Engineer: The target is a BMC domain-containing protein.

Target sequence: MMNSIGLVEVKNVSKGIVVTDEMLKSAGIVLISSGSVCPGKFVTIVGGELSAIHAAVDRAELIAGDALIDKFVIGNLGDNVFEAICGTADVKEKKAFGIVETFTAASAIQAADAAVKAGDIELIEVRVARGLGGKCFVSMTGDVADVKAGVEAGARIATEQGVLINTEVIANPHPELWEAVL

Starting minibinder sequence: MTLKELILKFLKDIAGVTEKEVDQMIKRAFDKSDDAEQTAYAILFDSKRRIERANPNYFTNPNNSELSRKNRKDWRKFSKEVFKKVEKLRQ

Analyst: Every structure, gain, loss and tie discussed here is computed, not measured.

Engineer: In the first trial, which direction does predicted binding move with the binder substitutions Y41H and R49K?

Analyst: Sharply downward. In helix 3 of the starting design, our parent, Y41 rests against target M2, F82 and C86, while R49 touches target L31 and hydrogen-bonds to its backbone. The variant has no reliable bound arrangement, and this trial cannot separate the two substitutions.

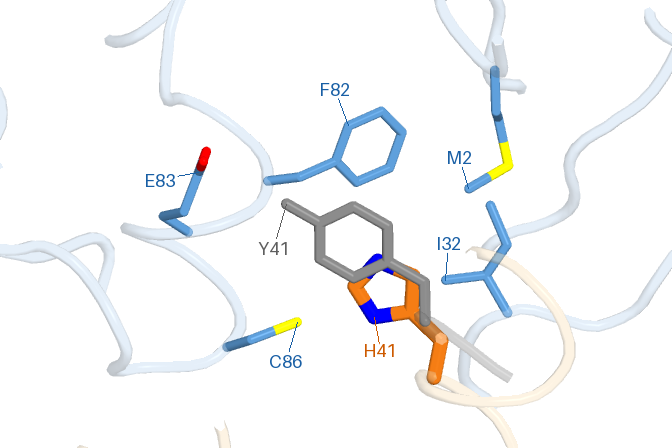
Y41H is shown near target M2, I32, F82, E83 and C86, with the old side chain gray, the new one orange and target residues blue. Dashes in these pictures mark polar contacts in a single prediction; the text goes by what most predictions agree on, which may be fewer bonds.

Engineer: Is F45V a predicted gain or loss for binding?

Analyst: Seemingly a large loss. Binder F45, in helix 3, lies against target I32, I85 and C86. With valine, the binder cannot be placed with confidence. Valine is also hydrophobic, but probably too small to span that patch.

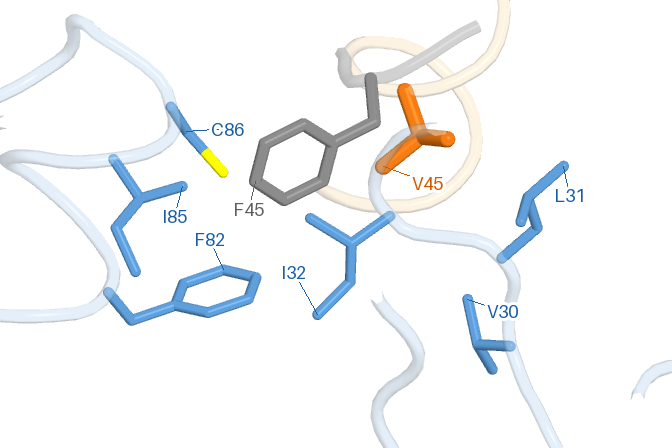
F45V is shown with target V30, L31, I32, F82, I85 and C86.

Engineer: Does L44I with E52K reduce the binder's modelled hold?

Analyst: Yes, greatly. In the parent's helix 3, L44 contacts target C86 and E52 only grazes target A129. One substitution moves a branch toward the backbone and the other reverses a charge. No dependable complex emerges, and either could be responsible.

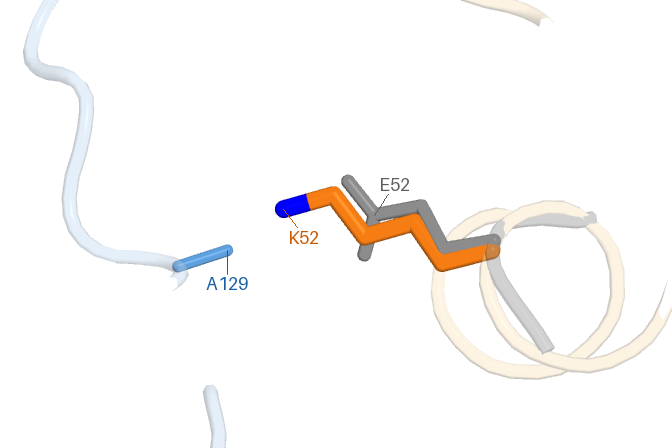
E52K is shown near target A129, with the variant laid onto the parent's pose.

Engineer: Does R49K alone give better predicted affinity than the parent has?

Analyst: No, far poorer, and the binding mode becomes uncertain. Lysine keeps the positive charge, so charge alone seems insufficient. Arginine's longer reach and flat guanidinium group probably suit its hydrogen bond to the backbone of target L31.

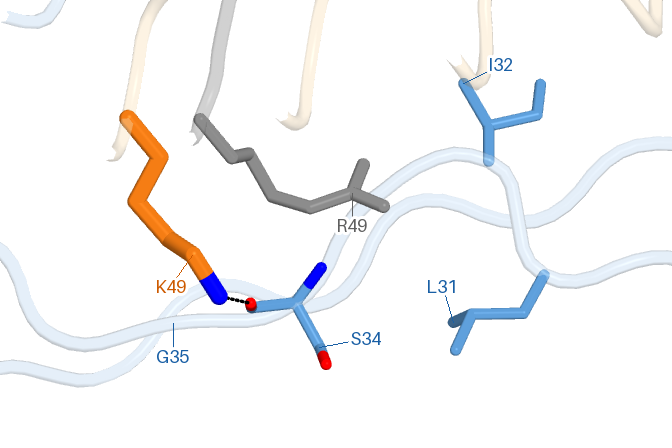
R49K is shown with target L31, I32, S34 and G35.

Engineer: Should the Q38L variant bind worse than the parent?

Analyst: Yes, it is predicted to bind far worse. Binder Q38, in helix 3, touches target M2. Leucine keeps that contact and adds target V30, but binder K48 loses its hydrogen bond to the backbone of target I85. That loss may contribute, though the contacts do not clearly explain so large a drop.

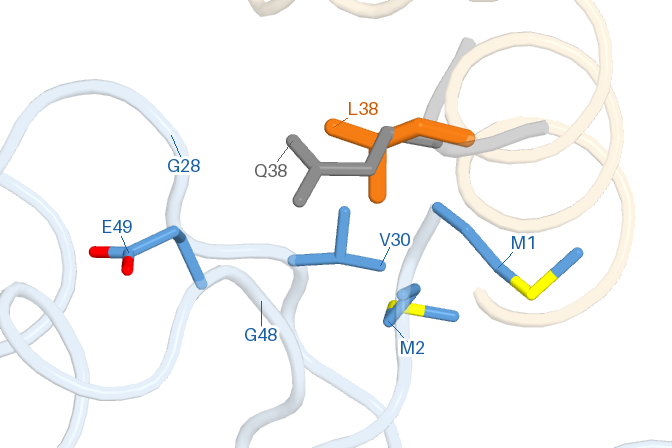
Q38L is shown with target M1, M2, G28 and V30.

Engineer: Can Y41N be regarded as beneficial for engaging the target?

Analyst: No, it is predicted to be highly detrimental, leaving no trustworthy pose. Small, polar asparagine probably cannot replace the broad ring surface that tyrosine offers target M2, F82 and C86.

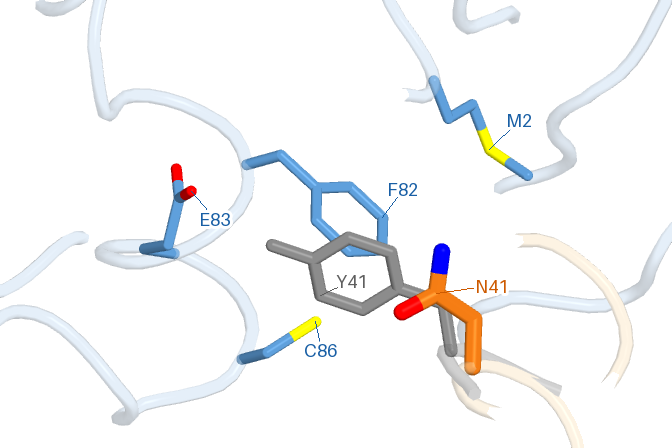
Y41N is shown with target M2, F82, E83 and C86.

Engineer: Which way does computed binding move with L44F?

Analyst: Steeply downward. Binder L44 sits against target C86, and the variant cannot be positioned reliably. A rigid ring may need more room than this site offers, although it is hydrophobic like leucine.

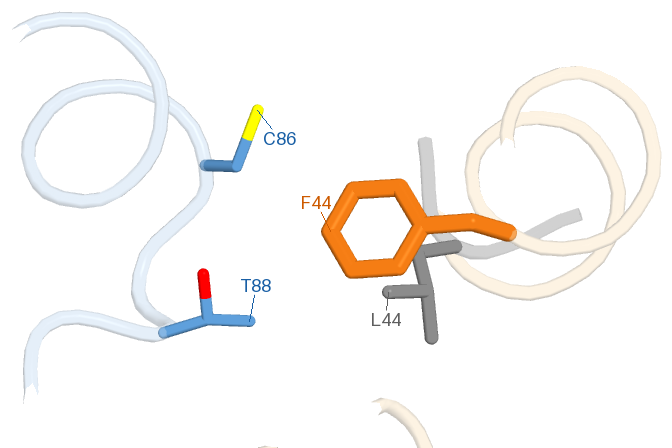
L44F is shown with target C86 and T88.

Engineer: Is R49Y with R76A a gain or a loss?

Analyst: A large predicted loss, with no convincing complex. Tyrosine replaces the arginine that bonds to the backbone of target L31, and alanine trims a helix 4 side chain that touches target T88. Given R49K, the change at 49 could suffice, but neither substitution is isolated here.

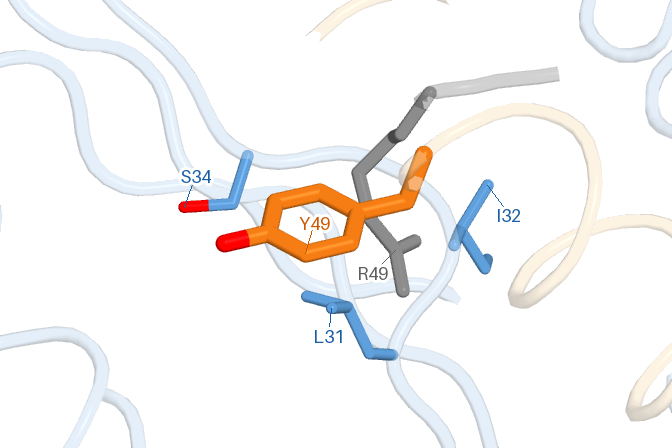
R49Y is shown with target L31, I32 and S34.

Engineer: Do K32F and R49E together reduce the hold on the target?

Analyst: Yes, the modelled hold is much reduced and the pose is unresolved. Binder K32, in helix 2, hydrogen-bonds to the backbone of target L24 and I29, which phenylalanine's ring cannot do. Glutamate likewise cannot donate arginine's hydrogen bond to target L31. Either loss, or both, could matter.

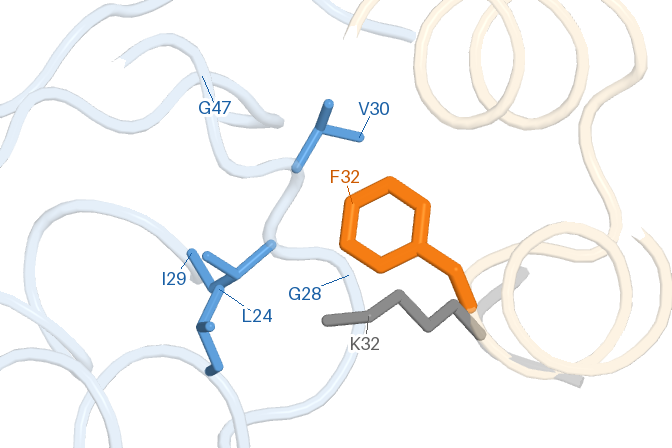
K32F is shown near target L24, G28, I29 and V30, with the variant laid onto the parent's pose.

Engineer: Does Q38M give better affinity than the parent has?

Analyst: Yes, better predicted affinity, and this variant replaces the starting design as the parent. Methionine keeps glutamine's contact with target M2 and also reaches target M1 and G28. Its flexible, unbranched chain may settle against these loops in a way that leucine does not in the same background.

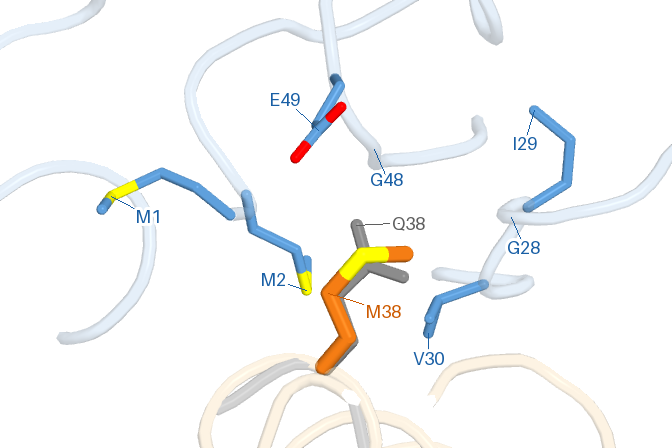
Q38M is shown with target M1, M2, G28, I29 and V30.

Engineer: Should adding S79A make it bind worse?

Analyst: No, it is expected to bind better, so S79A joins Q38M in the parent. Serine and alanine at this helix 4 position both touch target T88, so the contacts do not explain the gain. Alanine favors helices and has no hydroxyl needing a partner, either of which might help.

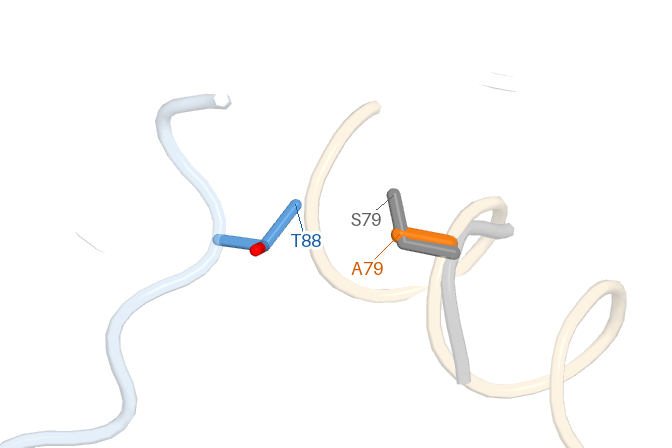
S79A is shown with target T88.

Engineer: Can F45I be regarded as beneficial?

Analyst: No, it is strongly detrimental in the prediction, and no clear binding mode remains. Isoleucine is larger than valine, yet it also fails to replace the ring against target I32, I85 and C86. The patch seems to need phenylalanine's size and flat shape, and both beta-branched replacements may sit less comfortably in the helix.

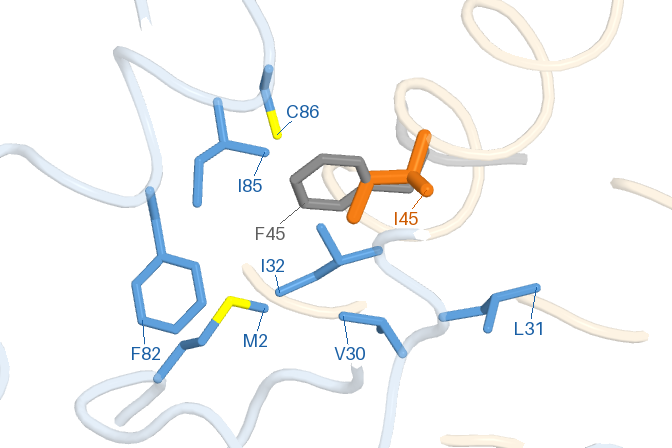
F45I is shown with target M2, I32, F82, I85 and C86.

Engineer: Which direction does predicted binding take with K48T?

Analyst: Far downward. Binder K48, in helix 3, hydrogen-bonds to the backbone of target I85 and lies along target C86. Threonine makes no consistent target contact, probably because it is too short. Binder K32 also loses its packing against target I29. New contacts, from binder E52 to target R130 and from binder R72 to the backbone of target A180, do not compensate.

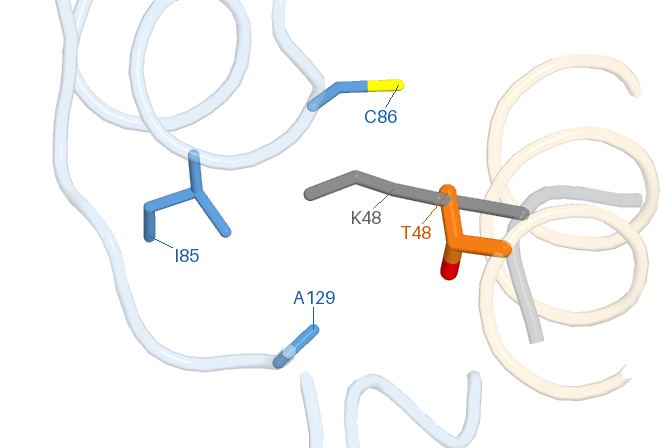
K48T is shown with target I85, C86 and A129.

Engineer: Is M38T with Y41W a gain or a loss?

Analyst: A predicted gain, and both enter the parent. Threonine gives up methionine's contacts with target M1 and G28, but stays against target M2 and hydrogen-bonds to its backbone. Tryptophan keeps tyrosine's target partners, M2, F82 and C86, and extends to E83.

Elsewhere, binder W75 gains packing against target C86, as does binder K80 against target D90. Binder L44 eases away from target C86, and binder T60 loses its hydrogen bond to target R127. The larger ring and the new backbone bond are both plausible benefits, but neither substitution can take the credit alone.

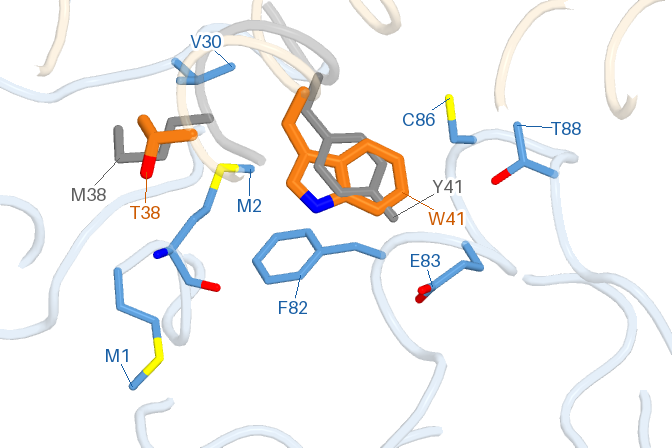
Y41W and M38T are shown with target M1, M2, F82, E83 and C86.

Engineer: Does T38I reduce the binder's hold?

Analyst: No, the modelled hold is about the same, and the parent keeps T38. Isoleucine loses the hydrogen bond but touches target M1 as well as M2. Binder D35 gains a hydrogen bond to the backbone of target M1, while binder R72 loses its packing against target L182. These changes may roughly cancel.

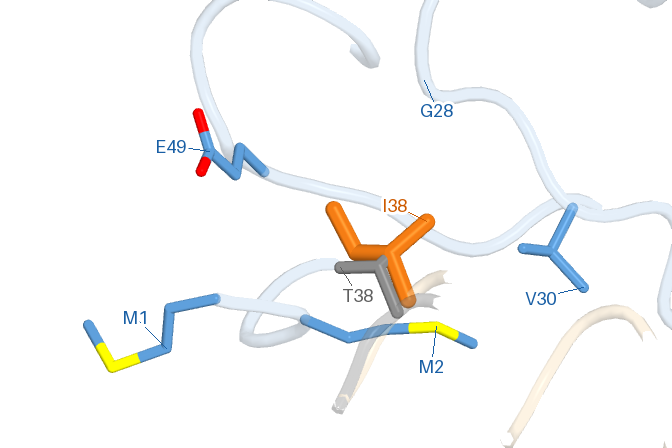
T38I is shown with target M1, M2, G28, V30 and E49.

Engineer: Does L44F give better affinity when made in the current parent?

Analyst: No, far poorer predicted affinity again. Here leucine and phenylalanine both merely brush target C86. Binder N57 gains a hydrogen bond to target R130, and binder R72 loses its packing against target L182. These contacts do not explain the size of the drop. The ring may instead disturb the binder's own packing.

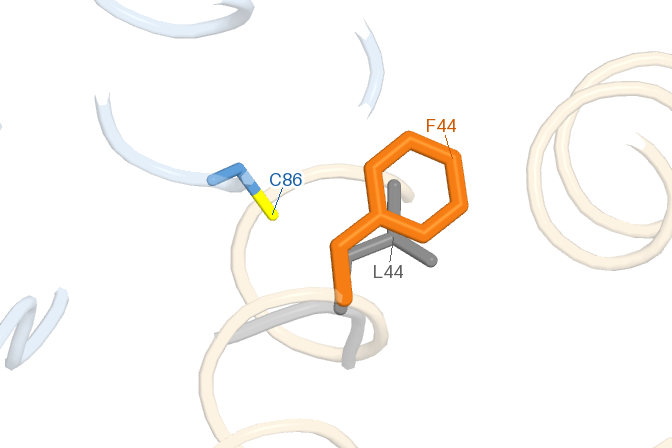
L44F is shown with target C86.

Engineer: Should the T38L variant bind worse than the parent?

Analyst: No, it is predicted to bind about equally, and T38 stays. Leucine trades target M2 for G28 and V30, and binder R72 loses its packing against target L182. Leucine is very costly in the starting design, so its effect seems to depend on its surroundings, which now include binder W41 and A79.

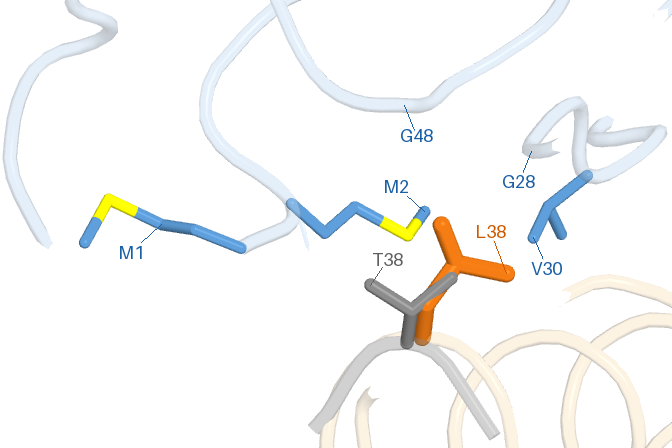
T38L is shown with target M1, M2, G28, V30 and G48.

Engineer: Can A42I be regarded as beneficial for engaging the target?

Analyst: No, it is predicted to be detrimental. Both side chains touch target V30 from helix 3, but neighboring contacts shift. Binder F45 trades target I85 for F82, and binder K32 and R72 lose packing against target I29 and L182, respectively. Binder E37 gains contact with target M1, and binder K48 bonds to the backbone of target C86. The extra bulk probably nudges the helix into a poorer fit.

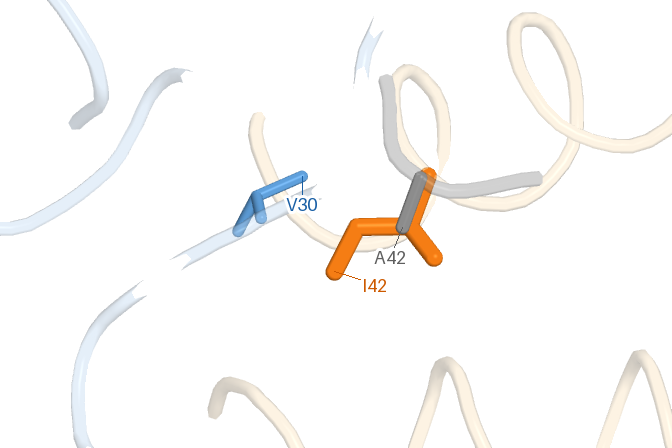
A42I is shown with target V30.

Engineer: Which design is best overall?

Analyst: The one carrying Q38T, Y41W and S79A relative to the start. It is predicted to bind far better than the starting design, and its interface is modelled with confidence.

Final sequence: MTLKELILKFLKDIAGVTEKEVDQMIKRAFDKSDDAETTAWAILFDSKRRIERANPNYFTNPNNSELSRKNRKDWRKFAKEVFKKVEKLRQ

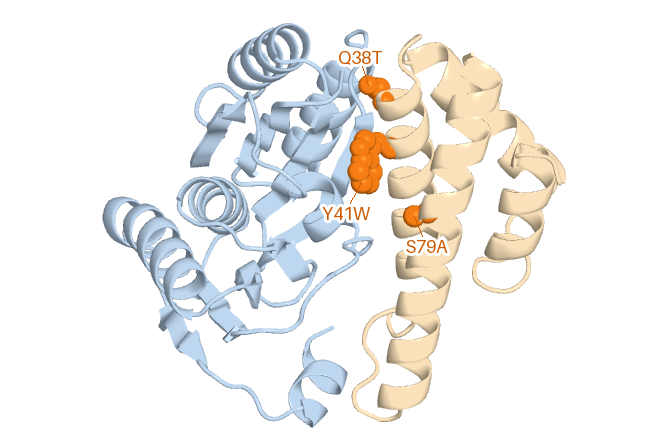
The whole final complex is shown with the target pale blue, the binder pale orange and the side chains that differ from the start as orange spheres.

Engineer: What does this target want from a binder?

Analyst: The predictions favor large aromatic side chains on helix 3, covering the hydrophobic surface formed by target M2, I32, F82, I85 and C86. That means phenylalanine at binder position 45 and tyrosine or tryptophan at 41, with tryptophan's gain seen alongside T38. They also favor long, basic side chains nearby: binder R49 to bond with the backbone of target L31, and binder K48 to reach target I85 and C86.

Small residues are favored at two close contacts, with binder A42 against target V30 and binder A79 against target T88. Binder position 38 depends on context, accepting threonine, isoleucine or leucine about equally in the final background. Binder K32, R69, R72 and W75 hydrogen-bond to the target's backbone, and binder K80 forms a salt bridge with target D90, though no trial isolates their contributions.

The predictions argue against shrinking the binder's rings at 41 or 45, shortening K48, replacing R49 even with lysine, or adding bulk at 42 or 44.